The target is a winged helix-turn-helix protein from Amycolatopsis.

Target sequence: MQITITPPLAPEDRLFLEDAAEGGALAHRARIVLLAAEGMAVKDIVTTLGVSKPTVILWRKRYAAEGIAGLADRPKPGRPRRVRPVVP

Starting antibody Fv, numbered sequentially along each chain: VH: QVQLQQWGAGLLKPSETLSLTCAVYGVSFRKWILYWIRQPPGKGLEWIGEINYKGTTNYNPSLKSRVTISVDTSKNQFSLKLSSVTAADTAVYYCARFTVRRDDGSNLYRMIWGQGTMVTVSS VL: DIQMTQSPSSLSASVGDRVTITCRASQSIGYLQNWYQQKPGKAPKLLIYAAIILLSGVPSRFSGSGSGTDFTLTISSLQPEDFATYYCQQSDGSNTTFGQGTKLEIK

The two are predicted to dock like this:
Amino acid sequence: MQITITPPLAPEDRLFLEDAAEGGALAHRARIVLLAAEGMAVKDIVTTLGVSKPTVILWRKRYAAEGIAGLADRPKPGRPRRVRPVVP
Amino acid sequence: QVQLQQWGAGLLKPSETLSLTCAVYGVSFRKWILYWIRQPPGKGLEWIGEINYKGTTNYNPSLKSRVTISVDTSKNQFSLKLSSVTAADTAVYYCARFTVRRDDGSNLYRMIWGQGTMVTVSS
Amino acid sequence: DIQMTQSPSSLSASVGDRVTITCRASQSIGYLQNWYQQKPGKAPKLLIYAAIILLSGVPSRFSGSGSGTDFTLTISSLQPEDFATYYCQQSDGSNTTFGQGTKLEIK
């Protein structure tokens, strides 16, 4: 399965991402997600935005897993919870 | 500060077209989604459709053939038209507006609602 | 279409109780689920966006959890002003559907 396919954005998330993409701390993360949602391949996002391939992969994965909340900087690691990921 | 006010005819006969207007007052953000949502008396909420700041519309598939949502940007007003009404379209109709604003990290999401308009379709 | 089914359809509880309301989507919707509160005669109010994000001004006794198909709204210590009907909603890229609602009555 291609990793470049992202589910359609909720209209409200798109609104947030379009606003964030205009500038500020989240701009490149928002632009990555918007381009991925349009079906752009990782390599083309890299060249379009001038960001590294690991960066593109990171933010797409964070958004796919956690939505808008996944685009924030994470707090310093603490003691992790003992939680198994749910496997479908 | 931002407020929505609704108006339109509240009593219709079968086969008529429902026509409601929602006006946005106050300082508003440039990026928004405006929804129409209805609620039959004593029943739950039903999404009718939406229009965003780019003019893109999305409609509930069960209503799509009868619904038109539009905006008059010069008056900051948007409208709902629902054609060929029946008694099943009797409901309170709400407009609602979703916006985002990022400033200094506070209050990223806002949703405000109109007061609602009761529309009765005679049987 | 994605159907959202809430449980229970109604419940009664006392002030101070912990209340949970559940919502099930007919297919996976990830985190794209919201919770609304509606008091009689009033327009709905958005409480929780994207399953877990509490909107500003909503009391901290409200919380949301879940992802995929199963979502929960929790009120940790019920207050008299919390009697209302609660709706879950999904909002994907093309359609929005609400659950049928859960009426919470305070004893």
């Amino acid at each position: 399965m291609q990793i470049t396919i992202t589910p359609p954005l909720a209209p409200e998330d798109r609104l947030f991402l379009e606003d964030a993409a205009e500038g500020g701390a989240l701009a490149h993360r928002a632009r990555i997600v918007l381009l991925a949602a349009e079906g752009m391949a990782v390599k083309d996002i890299v060249t379009t935005l001038g960001v590294s391939k690991p960066t593109v992969i990171l933010w797409r994965k964070r958004y796919a897993a956690e939505g808008i909340a996944g685009l924030a900087d994470r707090p310093k690691p603490g003691r992790p919870r003992r939680v198994r990921p749910v496997v479908p | 500060q931002v407020q929505l006010q609704q108006w339109g005819a509240g009593l219709l006969k079968p086969s008529e077209t429902l026509s409601l207007t929602c006006a946005v007052y106050g300082v508003s953000f440039r990026k928004w989604i405006l929804y129409w949502i209805r609620q039959p008396p004593g029943k739950g909420l039903e999404w009718i459709g939406e229009i965003n700041y780019k003019g893109t519309t999305n409609y509930n598939p069960s209503l799509k053939s009868r619904v038109t949502i539009s905006v008059d940007t010069s008056k900051n007003q948007f409208s709902l038209k629902l054609s060929s009404v029946t008694a099943a379209d009797t409901a309170v109709y709400y407009c609602a507006r979703f916006t985002v604003r990022r400033d200094d990290g506070s209050n990223l999401y806002r949703m405000i609602w109109g007061q609602g308009t009761m529309v009765t379709v005679s049987s | 279409d994605i159907q959202m089914t809430q449980s229970p359809s109604s419940l009664s509880a006392s002030v101070g109780d912990r209340v949970t309301i559940t919502c099930r989507a007919s297919q996976s919707i990830g985190y794209l689920q919201n919770w609304y509160q509606q008091k009689p005669g009033k327009a709905p109010k958005l409480l929780i966006y994207a399953a877990i994000i509490l909107l500003s001004g909503v009391p901290s006794r409200f919380s949301g959890s879940g992802s995929g198909t199963d979502f929960t709204l929790t009120i940790s210590s019920l207050q008299p002003e919390d009697f209302a009907t609660y709706y879950c909603q999904q909002s994907d890229g093309s359609n929005t559907t609400f659950g049928q609602g859960t009426k919470l009555e305070i004893k």

All structures here are computed, and each mutation's effect on binding is judged from those predicted complexes rather than measured.

## Candidate 1: VH 31 and VL 92

VH K31→R / VL D92→T is predicted to be advantageous and becomes the template. In CDR-H1, the lysine lay against target L15, E18 and D19 and formed a salt bridge with E22. Arginine keeps that bridge and adds one to D19, its broad guanidinium group plausibly suiting this acidic helix. VL D92 only grazed target A10 and P11, and threonine makes no lasting contact. The pose also shifts, so neither mutation can take sole credit.

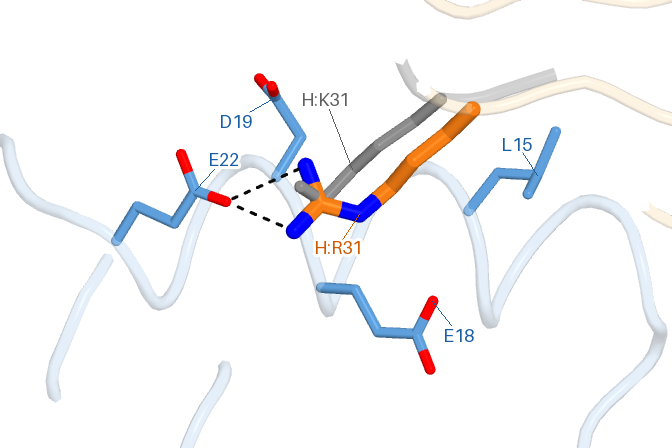
VH K31→R beside target L15, E18, D19 and E22, with the old side chain gray, the new one orange and target residues blue. These views use one predicted model apiece and draw its polar contacts as dashes; the text follows the consensus of the predictions, so the two can differ.

## Candidate 2: VH 98

With VH F98→Y, the model finds binding less likely, and the template stays. Either ring rests on target E12 and L15, so the contacts do not explain the loss. This CDR-H3 site may accommodate a polar hydroxyl poorly.

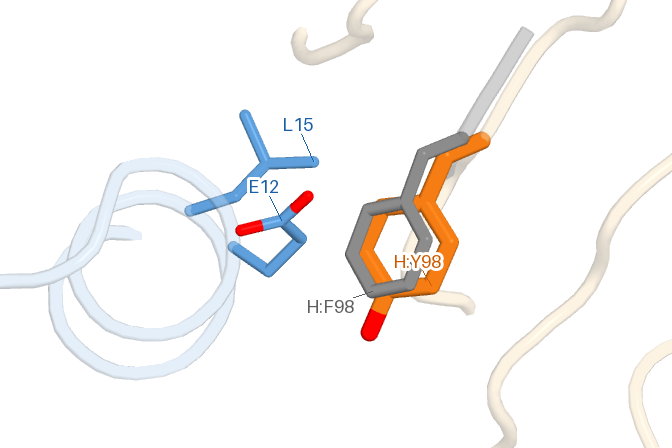
VH F98→Y with target E12 and L15.

## Candidate 3: VH 108 and VL 49

VH L108→V / VL Y49→D is predicted to be severely damaging and is dropped. No reliable complex emerges. VH L108 had only brushed target P88, whereas the framework residue VL Y49 lay against target E12 and hydrogen-bonded to D13, including its backbone. Putting a carboxylate beside those acids is the likelier cause, though it is not tested alone.

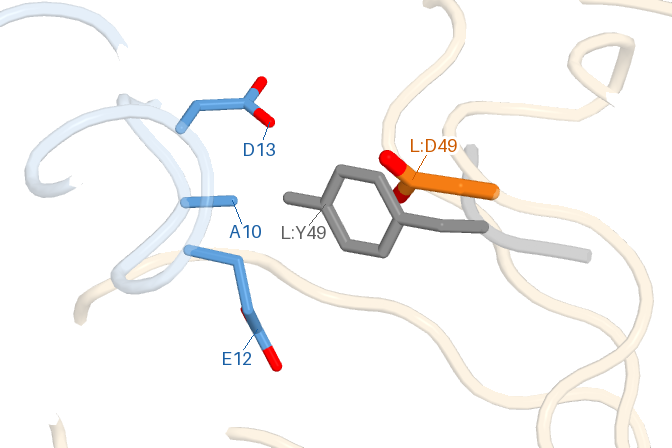
VL Y49→D near target A10, E12 and D13.

## Candidate 4: VH 107 and VL 31

VH N107→P / VL Y31→V is more likely to bind, by the model, and both mutations enter the template. In CDR-H3, proline keeps the asparagine's contact with target F16 and also reaches I68, a good chemical match for its nonpolar ring. In CDR-L1, the tyrosine hydrogen-bonded to target D13 and Y63 and leaned on E66 and G67, while valine merely skims A65, E66 and G67.

The pose moves, and VH R102 trades packing on target D19 for F16. The source of the gain is uncertain, but the tyrosine's hydrogen bonds appear dispensable here.

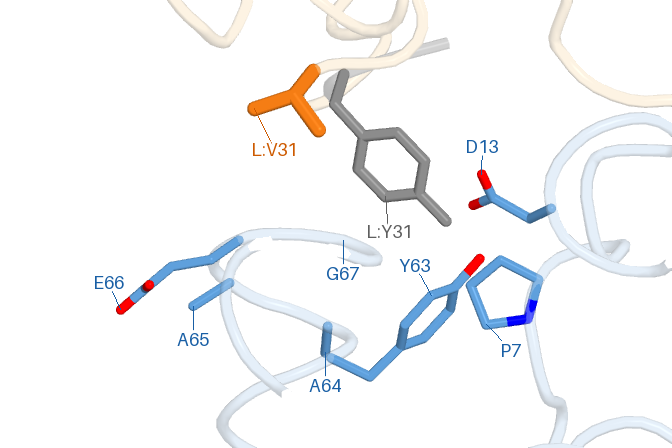
VL Y31→V with target D13, Y63, E66, G67 and nearby residues.

## Candidate 5: VL 93

The model rates VL G93→A as damaging, so glycine stays. This CDR-L3 residue lightly touched target P8 and P11, and alanine now settles against P8. The added contact does not account for the result, though the loop may need glycine's backbone freedom.

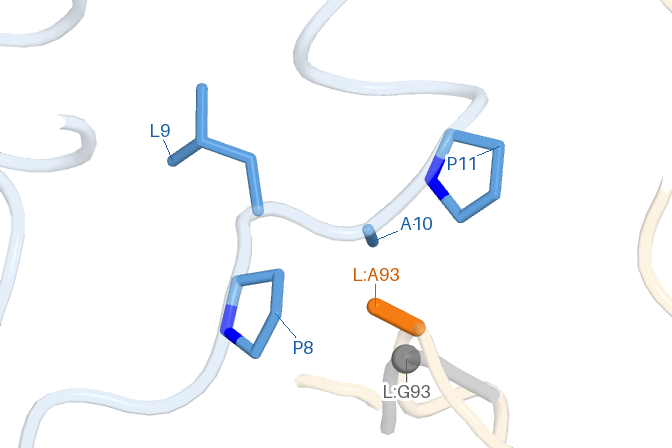
VL G93→A beside target P8, L9, A10 and P11.

## Candidate 6: VH 31

VH R31→S is far less likely to bind, by the model, and is set aside. Arginine lay along target L15, E18 and D19 and paired with the charges of D19 and E22. With serine, the complex cannot be placed with confidence. Since lysine also supported an interface, the position seems to need length and positive charge.

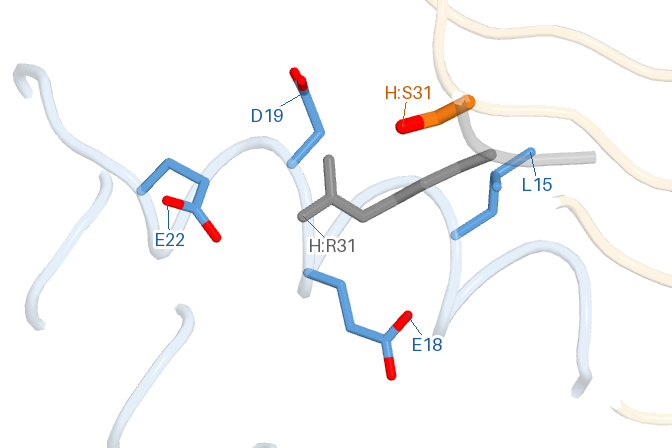
VH R31→S with target L15, E18, D19 and E22.

## Candidate 7: VH 105 and VL 49

VH G105→P / VL Y49→T is predicted to be damaging and is not kept. Proline loses the glycine's faint contact with target F16 and L26, and threonine loses the tyrosine's hold on target E12 and D13. Elsewhere, VH R102 regains target D19 while VH P107 leaves I68. As in candidate 3, a short residue at VL 49 accompanies a loss, suggesting that tyrosine's reach matters, although proline could also distort CDR-H3.

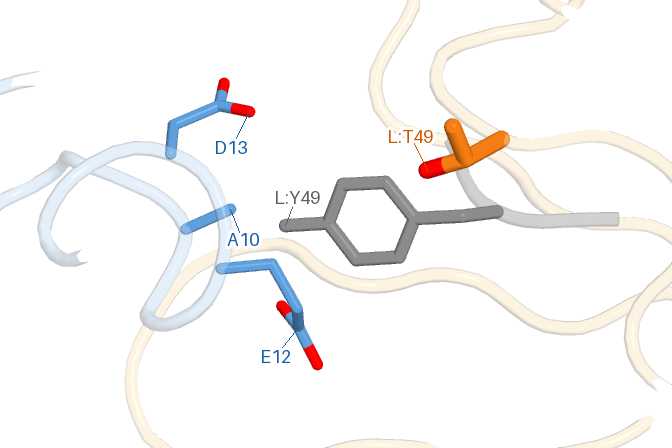
VL Y49→T near target A10, E12 and D13.

## Candidate 8: VH 30 and VH 107

VH R30→K / P107→S is tolerated in the model, with no real change, and the template stands. Lysine preserves the salt bridge to target E22, so either basic residue seems to serve at VH 30. Serine still meets target F16 but not I68. Meanwhile VH R102 leaves target F16, and VH R31 gains a bridge to E18, which may offset the lost packing.

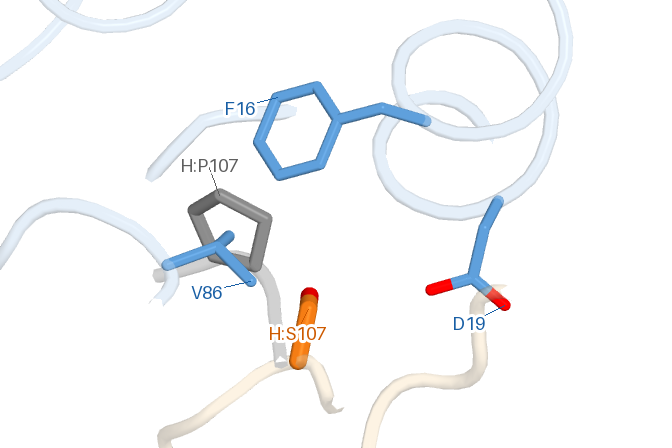
VH P107→S near target F16, D19 and V86, with the old binder laid onto the new pose.

## Candidate 9: VH 103

The predicted effect of VH D103→W is severely damaging, and aspartate is retained. It had no steady contact with the target, yet tryptophan leaves the model without a dependable pose. Lost contacts cannot explain this. Perhaps the bulky indole disturbs the shape of CDR-H3.

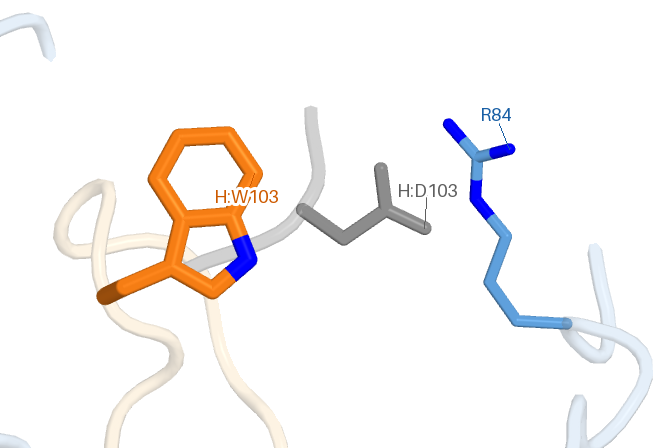
VH D103→W near target R84, with the variant laid onto the earlier design's pose.

## Candidate 10: VH 98 and VH 106

VH F98→L / S106→E leaves predicted binding about level and is not adopted. Leucine covers target E12 and L15 as phenylalanine did. Serine only grazed target F16, whereas glutamate forms a salt bridge with R84, and VH Y109 gains packing and a backbone hydrogen bond at target E12. Alongside candidate 2, this suggests that VH 98 favors a nonpolar side chain, aromatic or not, although the new contacts could mask a cost.

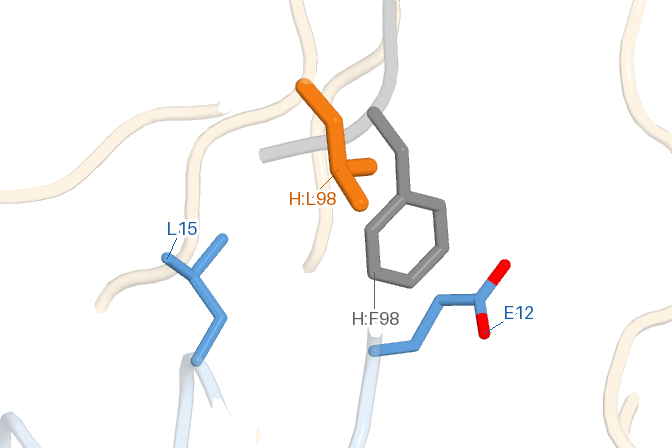
VH F98→L with target E12 and L15.

## Candidate 11: VH 58 and VH 104

VH N58→L / D104→F is predicted to be tolerated but brings no gain, so the template is unchanged. Both residues at VH 58, in CDR-H2, only brush target P11, and neither at VH 104 engages the target consistently. Added hydrophobicity seems to offer little without a surface to cover.

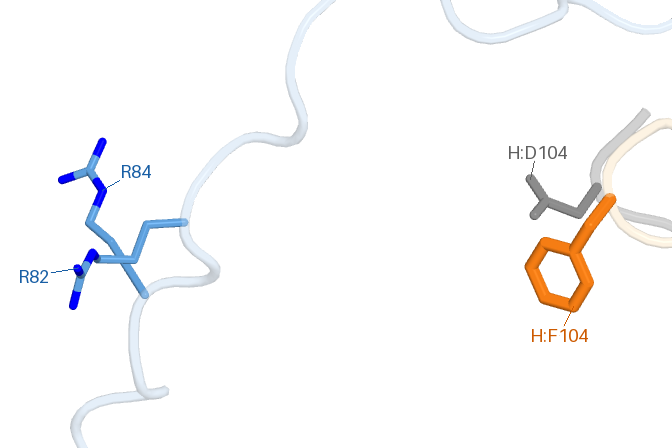
VH D104→F near target R82 and R84.

## Candidate 12: VH 35 and VH 106

By the model, VH Y35→F / S106→N is much less likely to bind, and it is discarded. Removing the tyrosine's hydroxyl removes its hydrogen bond to target E12, which phenylalanine scarcely touches. Asparagine skims target F16 just as serine did. A close approach of like charges between VH E50 and target E12 disappears, without rescuing the candidate. The lost hydrogen bond is the probable cause, since a carboxylate in an interface needs polar partners, but the mutations are not separated.

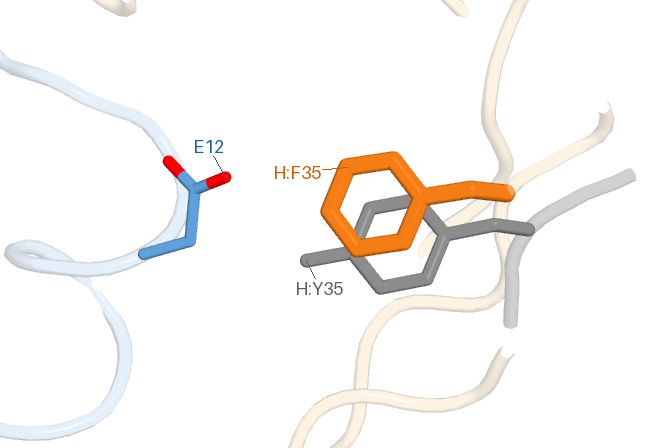
VH Y35→F with target E12.

## Candidate 13: VH 32

VH W32→Y is damaging in the prediction, so tryptophan remains. Both rings make only marginal contact with target L15, which leaves the loss unexplained. The larger ring may support CDR-H1 from within the antibody.

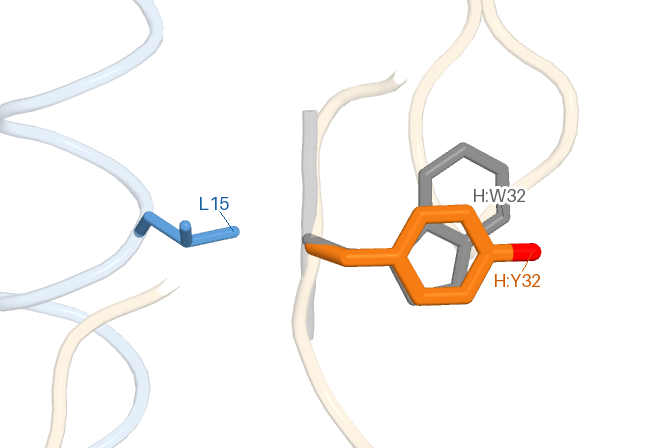
VH W32→Y near target L15.

## Candidate 14: VL 32

The model treats VL L32→P as tolerated, with little net effect, and the template keeps leucine. Leucine sat against target A10, while proline only just reaches it. This small CDR-L1 contact seems to contribute little.

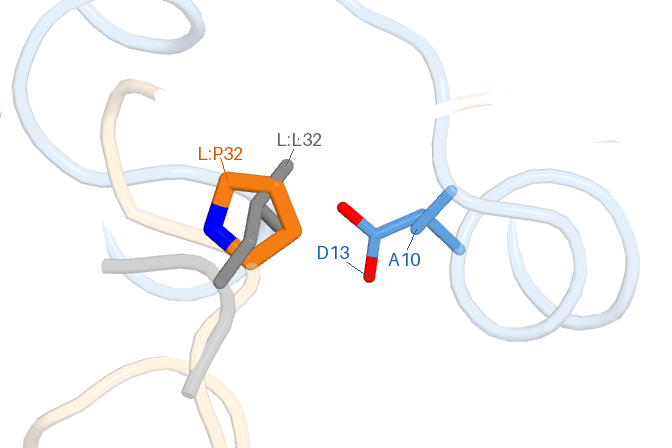
VL L32→P with target A10 and D13.

## Candidate 15: VH 109

VH Y109→L is predicted to be advantageous and becomes the template. In the preceding template, tyrosine only grazed target I68, whereas leucine lies against F16. Its compact nonpolar side chain may fit that ring better.

The surrounding contacts also rearrange. VL Y49 now meets target I68, VL I52 meets A69, and VH R31 bridges to E18. VH R102 releases target F16 and A20, and VH P107 releases I68. The benefit may therefore come partly from the light chain covering this hydrophobic patch.

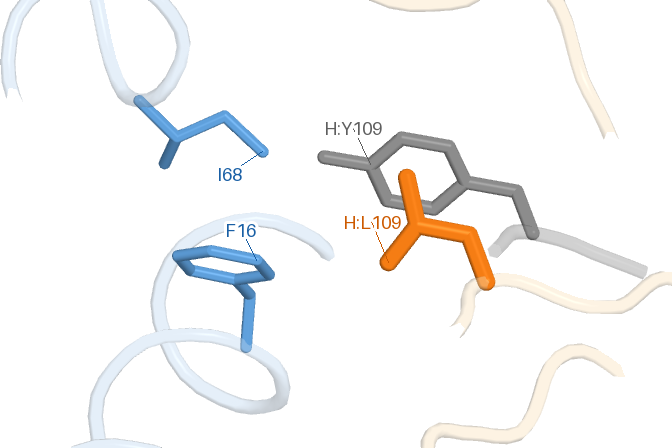
VH Y109→L with target F16 and I68.

## What the target wants

Candidate 15 is the best design overall, carrying VH K31→R / N107→P / Y109→L and VL Y31→V / D92→T. By the model, it is far more likely to bind than the starting antibody, though confidence in its interface is moderate.

Final sequence: VH: QVQLQQWGAGLLKPSETLSLTCAVYGVSFRRWILYWIRQPPGKGLEWIGEINYKGTTNYNPSLKSRVTISVDTSKNQFSLKLSSVTAADTAVYYCARFTVRRDDGSPLLRMIWGQGTMVTVSS VL: DIQMTQSPSSLSASVGDRVTITCRASQSIGVLQNWYQQKPGKAPKLLIYAAIILLSGVPSRFSGSGSGTDFTLTISSLQPEDFATYYCQQSTGSNTTFGQGTKLEIK

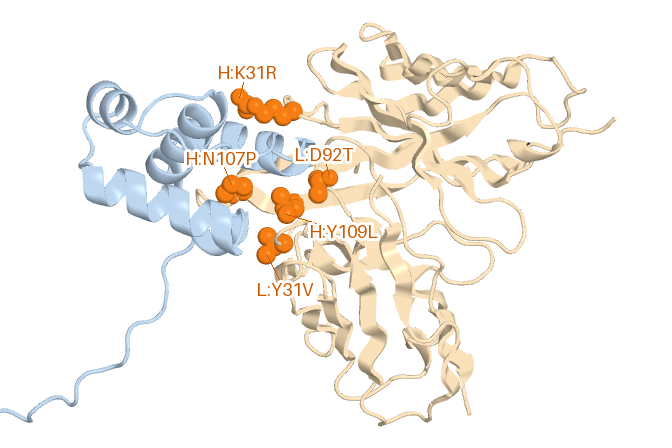
The whole final complex, with the target pale blue, the binder pale orange and side chains that differ from the start as orange spheres.

The predictions favor a binder that matches both the acidic and the nonpolar parts of the target helix spanning P11 to E22. Target E18 and E22 call for long, positive side chains, supplied by VH R30, R31 and K54, with VH Y53 adding a hydrogen bond to E18. Target E12 and D13 favor tyrosines that can donate hydrogen bonds, at VH 35 and VL 49 respectively.

Nonpolar side chains suit the remaining surface. VH I33, F98 and V100 cover target L15, VH V100, P107 and L109 meet F16, and VL I52 and I53 lie over the I68 and A69 patch.

The predictions argue against a short, neutral residue at VH 31, an added hydroxyl at VH 98 and, from paired mutations only, replacing the tyrosine at VH 35 or VL 49. They also favor keeping VH W32, VH D103 and VL G93, where substitutions are predicted to be damaging even though the original residues make little or no contact with the target.